# Stepwise mutation of a minibinder against a putative NrdI-like protein

The target was the putative NrdI-like protein of Streptococcus pyogenes.

Target sequence: MTDLTLIFISLSGNTLSFVRRLSQYLAEKHHIQTKTINIKELHHETFPVMESFVAILPTYLEGGNGIDSGKVEILTNPLGDFIAAHDNVKHCLGIIGSGNKNFNHQYCLTAKQYAKRFGFPMLGDFELRGTNADIERLAQVIVARLTADQQS

Starting binder sequence: NKKLKKFKKYFKAVEEFKKTDAYKKYYKDDDDVSDGEVIEAAAWVLLGMASYKMNQEFLKFYKEQQ

The predicted pose of the binder on its target:
């Protein structure tokens, strides 16, 4: 039985690694069974998601080099398209962003833009593939969010 | 050659990144780590370079050298 879906997009493998370890940690420590969907593997297909989900994405921006003020998402647009399709946004509990803090104001900018665009909260952030501490911390945030959602 | 000169910075960054505390923190002791993960991390952390296209071109070249 799936309690939560983790919907993400991973290009280099860093986000995939985080999601796999997060999924295992949620099952083992919080007894939350998750389904994972890597948007990259859907090849632009969208479908309705009937269970609650958390979105997770890395940050790729046009002109994103820590020097330019680029704000335009690239490469990860299929995740936004998926959330927007089939009224899926209503099942999204929030978003987690990833990146690297060397990029200053661009760090996790796409996740922040999604939160604003779709009206769901930004639940947190991590760098690269994330540490075990990042997984523990963000699992707690997800559990709190899921519990709050079930009581409303 | 032209590709070797183009990617010299990347080779150095990957080798230096593997010696850093960040590599130890995020990547060491995990046998599921791919070259693509490490190359992107090295480019971001040491070079400040976010070009996914350039990172993927280097990944292809890097694998050909193995």
């Amino acid at each position: 039985m799936t309690d939560l879906t983790l919907i993400f997009i991973s290009l280099s493998g860093n986000t995939l690694s985080f999601v796999r370890r997060l999924s295992q940690y949620l099952a083992e420590k919080h007894h939350i069974q998750t389904k994972t969907i890597n948007i990259k593997e859907l090849h632009h297909e969208t479908f309705p998601v009937m269970e609650s989900f958390v979105a997770i994405l890395p940050t790729y921006l046009e002109g994103g080099n820590g020097i330019d003020s680029g704000k335009v998402e690239i490469l990860t647009n299929p995740l936004g398209d998926f959330i927007a399709a089939h009224d899926n946004v209503k099942h999204c509990l929030g978003i987690i962003g990833s990146g690297n803090k060397n990029f200053n104001h661009q760090y996790c900018l796409t996740a922040k833009q999604y939160a604003k665009r779709f009206g769901f909260p930004m639940l947190g952030d991590f760098e690269l593939r994330g540490t075990n501490a990042d997984i523990e911390r963000l699992a707690q945030v997800i559990v709190a969010r899921l519990t709050a959602d079930q009581q409303s | 050659n032209k590709k070797l000169k183009k990617f010299k910075k990347y080779f150095k960054a990957v080798e230096e990144f593997k010696k850093t505390d960040a590599y130890k923190k995020y990547y060491k002791d995990d046998d599921d780590v791919s070259d693509g993960e490490v190359i992107e991390a090295a480019a971001w952390v040491l070079l400040g370079m976010a070009s996914y296209k350039m990172n993927q071109e280097f990944l292809k070249f890097y694998k050909e050298q193995q």

All structures and binding effects described here were predicted by computation, not measured.

## Step 1: alanine 50 to valine

Binder Ala50, a loop residue resting against target Phe103, was mutated to valine. The prediction was that this weakened binding, and the starting design remained the incumbent.

Val50 touched target Gly64 as well as Phe103, but binder Trp44 lost a backbone hydrogen bond to target Asn102. Binder Tyr52 traded contact with target Tyr60 for a hydrogen bond to the Leu11 backbone. The larger, branched side chain may have displaced its neighbours.

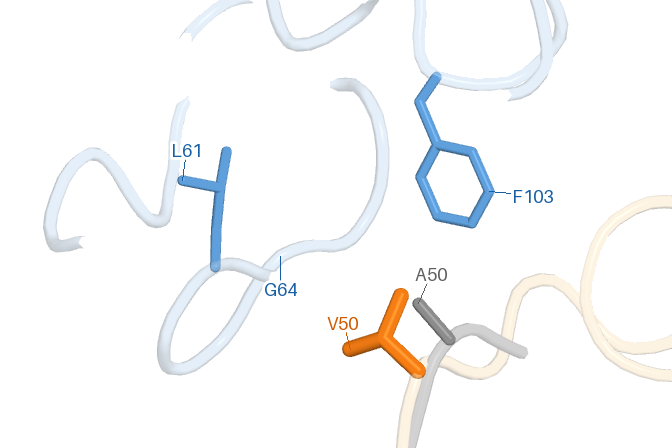
Alanine 50 to valine, with the old side chain in gray, the new one in orange and target Leu61, Gly64 and Phe103 in blue. In every panel, a dashed line is a polar contact in that particular model; the text follows the consensus of the predictions, so the two can differ.

## Step 2: tryptophan 44 to aspartate, valine 45 to aspartate, methionine 49 to lysine

Binder Trp44 and Val45, in helix 3, both became aspartate, and loop residue Met49 became lysine. Trp44 had lain against target Tyr60, Gly99, Asn100, Phe103 and Leu128, and Val45 against Leu128; both had made backbone hydrogen bonds to Asn102. Met49 had grazed target Phe103. The predicted outcome was a steep decline in binding, and the mutations were discarded.

The variant could not be placed reliably on the target. Three new charges near hydrophobic target side chains were plausibly costly, although their effects could not be separated.

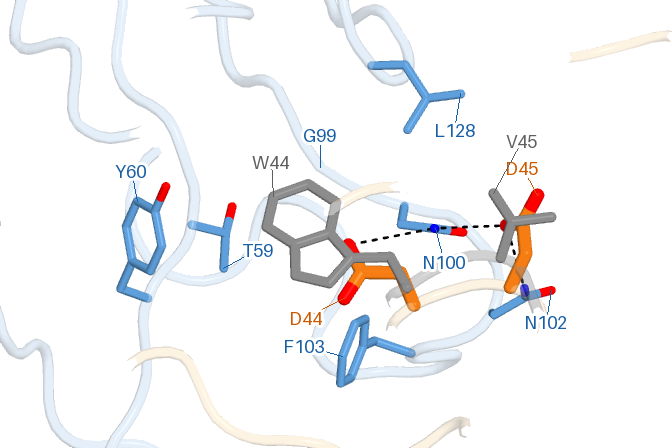
Tryptophan 44 and valine 45 to aspartate, with target Tyr60, Asn102, Phe103 and Leu128.

## Step 3: tyrosine 26 to asparagine, glycine 36 to glutamate, tryptophan 44 to tyrosine

Binder Tyr26 became asparagine, Gly36 glutamate and Trp44 tyrosine. Tyr26, in helix 2, had covered target Glu127 through Thr131, with a backbone hydrogen bond to Arg129. In helix 3, Gly36 had brushed target Ser12, and Trp44 had occupied the patch around target Phe103. This variant was predicted to bind far worse than the incumbent and was dropped.

No dependable bound arrangement emerged. Losing the broad aromatic surface of Tyr26 was one possible cause, but that mutation was not tested alone.

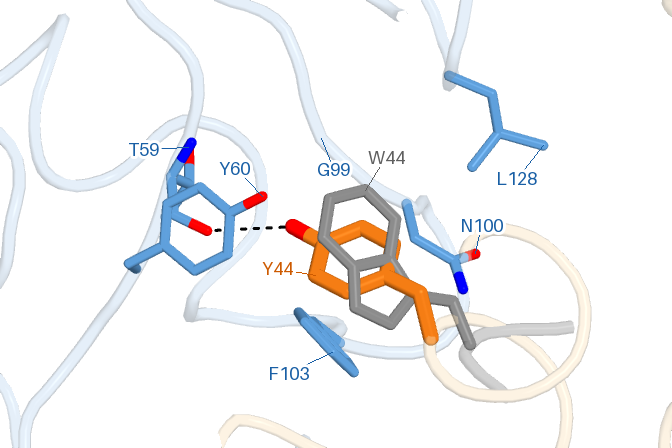
Tryptophan 44 to tyrosine, with target Tyr60, Asn100, Phe103 and Leu128.

## Step 4: glutamate 37 to tyrosine

Binder Glu37, in helix 3, became tyrosine. It had touched target Gly13 and Asn14, made backbone hydrogen bonds with Ser12 and Asn14, and formed a salt bridge with Arg129. The mutation rendered the modelled binder far less potent at binding, and the incumbent stood.

The complex was too uncertain for contacts to be assigned. A rigid aromatic ring may have fitted poorly where a flexible side chain had run close to the target backbone.

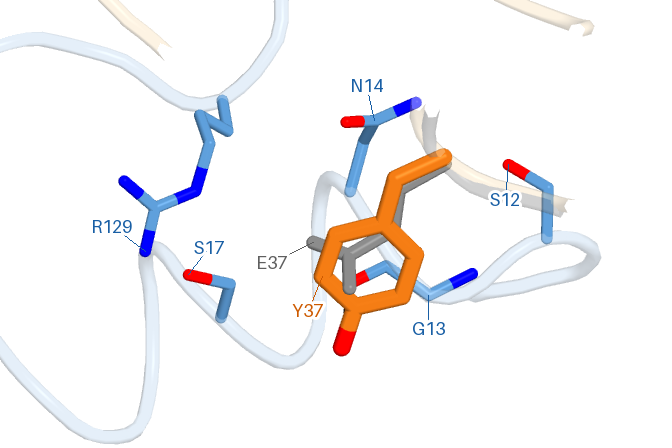
Glutamate 37 to tyrosine, with target Ser12, Gly13, Asn14 and Arg129.

## Step 5: alanine 50 to proline

Binder Ala50, adjoining target Phe103, became proline. With this mutation the predicted affinity fell, so alanine stayed.

Pro50 made no persistent target contact. Binder Met49 settled against target Phe103, but binder Trp44 and Val45 both lost contact with target Leu128. Proline restricts the backbone and may have reshaped the loop, disturbing the preceding helix.

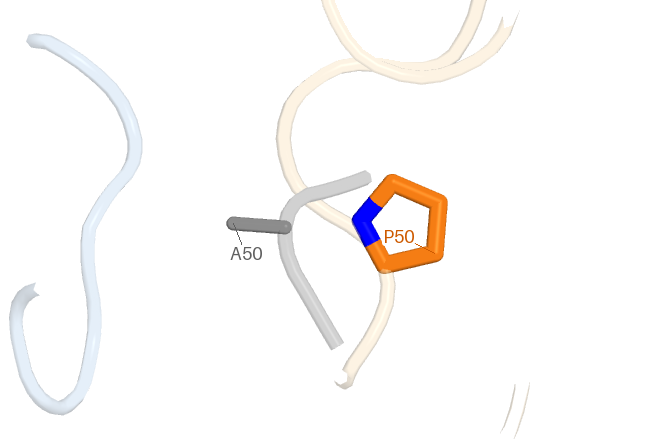
Alanine 50 to proline, with the old binder superimposed on the new pose.

## Step 6: alanine 50 to serine

Binder Ala50 became serine, adding a hydroxyl to the side chain that had met target Phe103. The calculations suggested that this greatly weakened binding, and it was not kept.

No credible binding geometry was obtained, so contacts could not explain the result. A polar group may have been costly to bury against the phenyl ring.

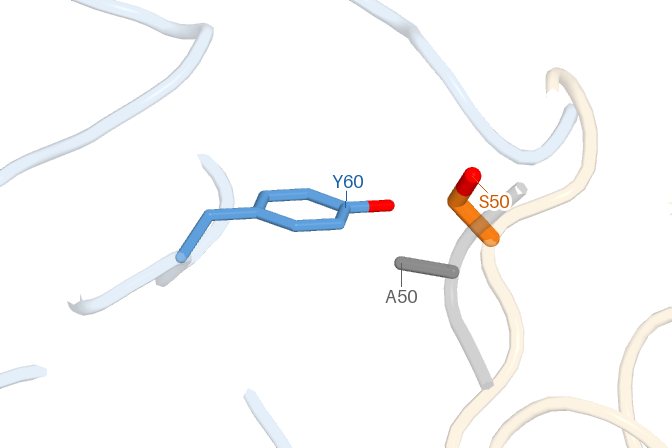
Alanine 50 to serine, with target Tyr60 and the old binder superimposed on the new pose.

## Step 7: glycine 36 to serine, glutamate 37 to methionine, alanine 50 to leucine

Binder Gly36, near target Ser12, became serine. Glu37, the salt-bridge partner of target Arg129, became methionine, and Ala50, beside target Phe103, became leucine. The computed outcome was an improvement in binding, and this variant became the incumbent.

Ser36 hydrogen-bonded to the backbone of target Ser12, Met37 lay along target Gly13, Asn14 and Arg129, and Leu50 touched target Gly64 and Phe103. Target Arg129 gained packing with binder Val33 and lost it with binder Tyr26. The Glu37 salt bridge was thus dispensable here, perhaps because flexible methionine could follow the same surface. No single mutation could be credited.

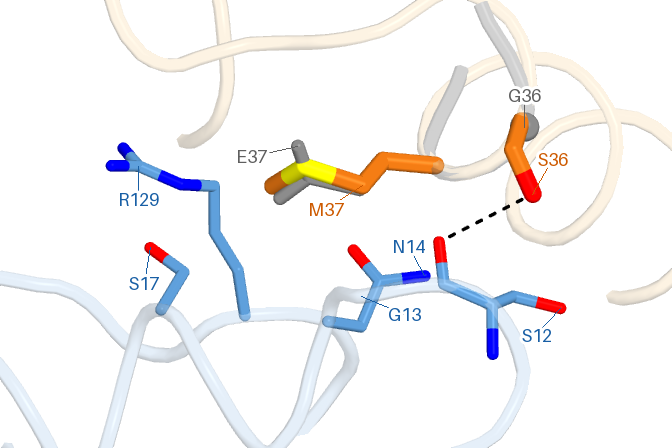
Glutamate 37 to methionine and glycine 36 to serine, with target Ser12, Gly13, Asn14 and Arg129.

## Step 8: serine 34 to glutamate, tryptophan 44 to phenylalanine, leucine 50 to isoleucine

Binder Ser34, a loop residue skimming target Ser12, became glutamate. Trp44 and Leu50, which had shared target Phe103, became phenylalanine and isoleucine, respectively. The variant was predicted to bind about as well as the incumbent, which was retained.

Glu34 had no lasting target contact. Phe44 kept target Gly99, Asn100, Phe103 and Leu128 but lost Tyr60, which binder Ile50 now touched. These conservative hydrophobic replacements may have covered much the same surface.

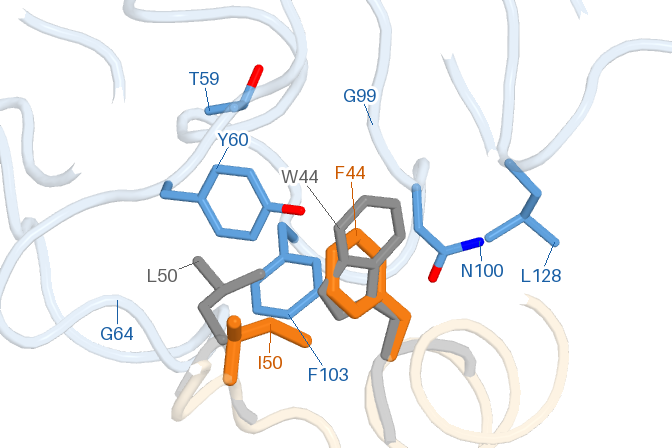
Tryptophan 44 to phenylalanine and leucine 50 to isoleucine, with target Tyr60, Gly64, Phe103 and Leu128.

## Step 9: serine 36 to alanine, leucine 46 to isoleucine

In helix 3, binder Ser36, hydrogen-bonded to target Ser12, became alanine, and Leu46, which had no stable target contact, became isoleucine. Together they rendered the binder more potent in predicted binding, and both were carried forward.

Ala36 only brushed target Ser12, and Ile46 likewise found no steady partner, so contacts did not explain the gain. Alanine's helical preference or altered packing within the binder might have contributed.

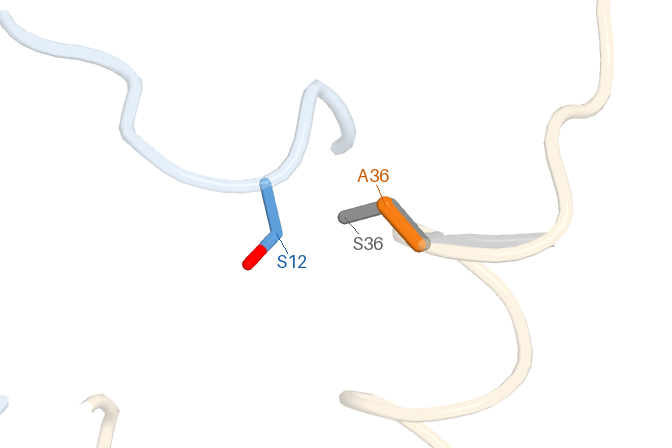
Serine 36 to alanine, with target Ser12.

## Step 10: leucine 50 to alanine

Binder Leu50, then touching target Leu61, Gly64 and Phe103, reverted to alanine. With this mutation the computed affinity rose, giving a new incumbent.

Ala50 made only glancing contact with target Gly64 and Asn65, so the gain came despite reduced contact. A small nonpolar residue may have let the loop sit most comfortably, consistent with the valine, proline and serine results. Leucine had probably not driven the improvement in step 7.

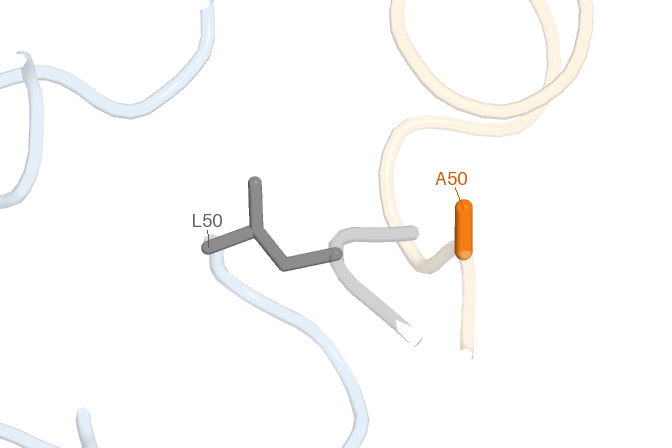
Leucine 50 to alanine, with the old binder superimposed on the new pose.

## Step 11: tyrosine 27, aspartate 30 and tyrosine 52 to tryptophan

Binder Tyr27, Asp30 and Tyr52 all became tryptophan. Tyr27, in helix 2, had hydrogen-bonded to target Asn14 and touched Leu128 and Arg129. Loop residue Asp30 had formed a salt bridge with target Arg129, and Tyr52, in helix 4, had contacted target Leu11, Tyr60 and Leu75. The prediction was that binding weakened sharply, and the incumbent was kept.

Trp30 reached target Arg21, Arg129 and Asn132, Trp52 added target Ser12, and binder Asp32 took over the salt bridge. However, binder positions 27, 37 and 40 all lost their hydrogen bonds to target Asn14. The bulky rings may have disrupted this polar network.

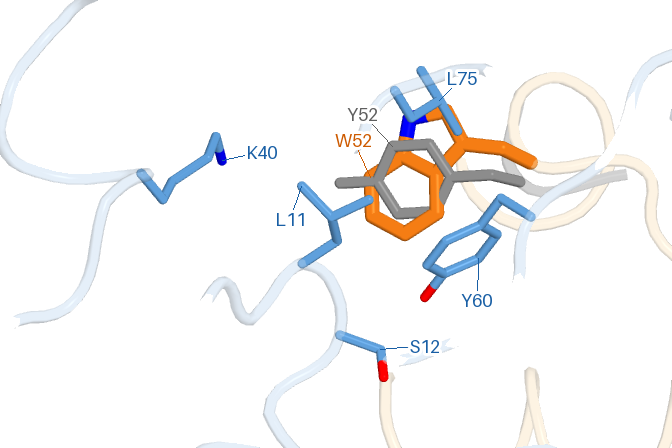
Tyrosine 52 to tryptophan, with target Leu11, Ser12, Tyr60 and Leu75.

## Step 12: tyrosine 27 to glutamate, glutamate 40 to histidine, glycine 48 to threonine

Binder Tyr27 became glutamate, Glu40 histidine and Gly48 threonine. Tyr27 had hydrogen-bonded to target Asn14, and Glu40, in helix 3, to target Ser12, Asn14 and Tyr60. Loop residue Gly48 had lightly touched target Asn65, Ile67 and Phe103. The variant was modelled as binding far worse and was set aside.

Its position on the target was unresolved. Replacing both side chains bonded to target Asn14 was a plausible cause, although losing the flexible glycine could also have mattered.

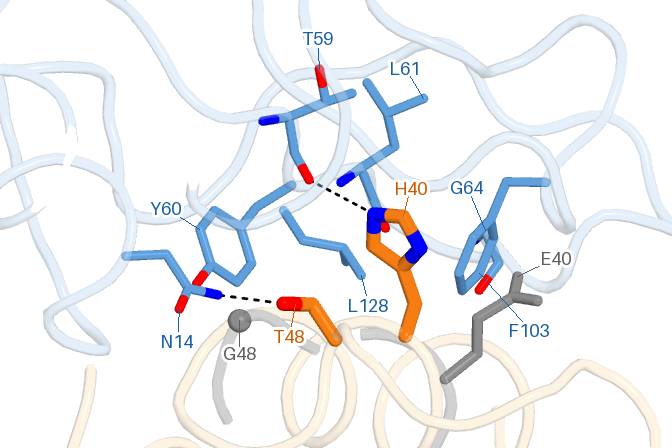
Glutamate 40 to histidine and glycine 48 to threonine, with target Asn14, Tyr60 and Phe103 and the old binder superimposed on the new pose.

## Step 13: alanine 36 to serine, serine 51 to aspartate, lysine 53 to tyrosine

Binder Ala36, grazing target Ser12, became serine, and loop residue Ser51, grazing target Gly64, became aspartate. Lys53, in helix 4 and without consistent target contact, became tyrosine. These mutations rendered the binder slightly more potent in predicted binding, and the variant became the incumbent.

Ser36 regained its hydrogen bond to the target Ser12 backbone, Asp51 made no stable contact, and Tyr53 rested against target Leu75. Binder Tyr52 lost its hydrogen bond to target Leu11. The added hydrophobic contact may have helped, but its contribution was not isolated.

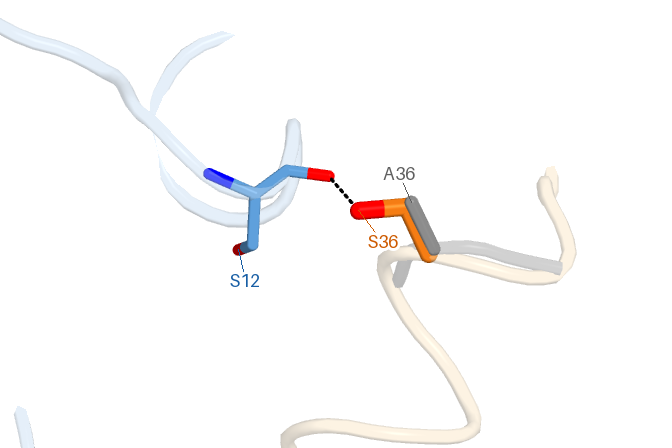
Alanine 36 to serine, with target Ser12.

## Step 14: tryptophan 44 to glutamate

Binder Trp44, then against target Gly99, Asn100, Phe103 and Leu128, became glutamate. The predicted affinity stayed about where it was, and the incumbent was retained.

Glu44 still touched target Asn100 and Phe103, kept the backbone hydrogen bond to Asn102, and added a hydrogen bond to Asn100. This polar interaction may have offset the lost packing with target Gly99 and Leu128. Loss of tryptophan alone therefore seemed unlikely to explain steps 2 and 3.

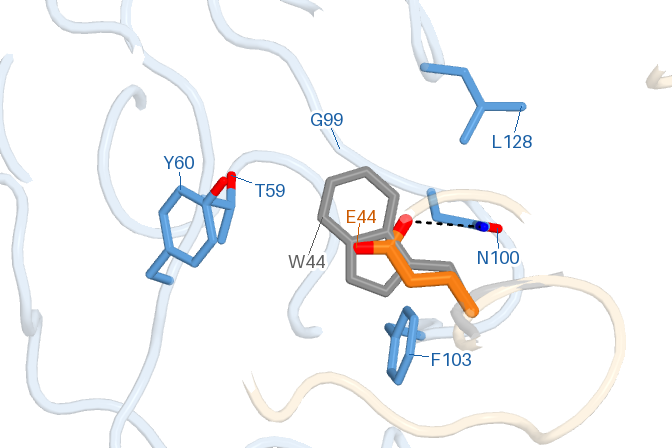
Tryptophan 44 to glutamate, with target Gly99, Asn100, Phe103 and Leu128.

## The resulting design

The best design overall came from step 13 and was predicted to bind far better than the start, with a confidently modelled interface. It differed from the start by Ser36, Met37, Ile46, Asp51 and Tyr53.

Final binder sequence: NKKLKKFKKYFKAVEEFKKTDAYKKYYKDDDDVSDSMVIEAAAWVILGMADYYMNQEFLKFYKEQQ

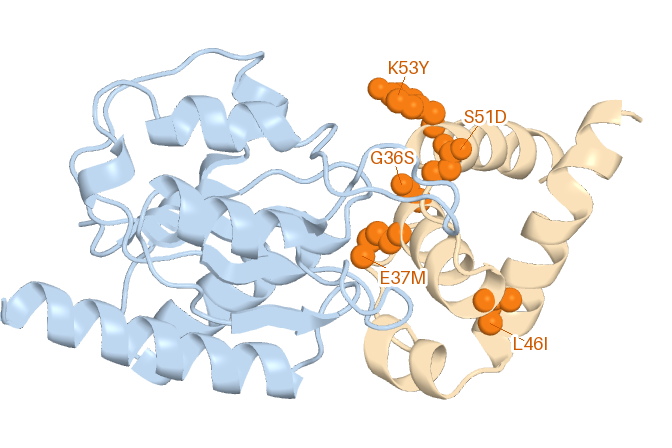
The final complex, with the target in pale blue, the binder in pale orange and side chains differing from the start as orange spheres.

## What the predictions favored

The favored binder covered target Glu127 through Thr131 with aromatic Tyr26 and Tyr27, while its Asp30 and Val33 engaged target Arg129. Binder Tyr27, Met37 and Glu40 hydrogen-bonded to target Asn14, with the glutamate also reaching target Ser12 and Tyr60. Binder Val45 met target Leu128, and Tyr52 and Tyr53 supplied aromatic contact around target Leu75.

The predictions favored a flexible side chain such as methionine at binder position 37 and small, nonpolar alanine at 50. Position 36 accepted serine or alanine, and position 44, despite its extensive contacts, tolerated phenylalanine or glutamate. They disfavored tyrosine at 37 and valine, leucine, proline or serine at 50. Charging positions 44, 45 and 49 together also fared poorly, as did every combination that replaced Tyr26, Tyr27 or Glu40, although none of these three was mutated alone.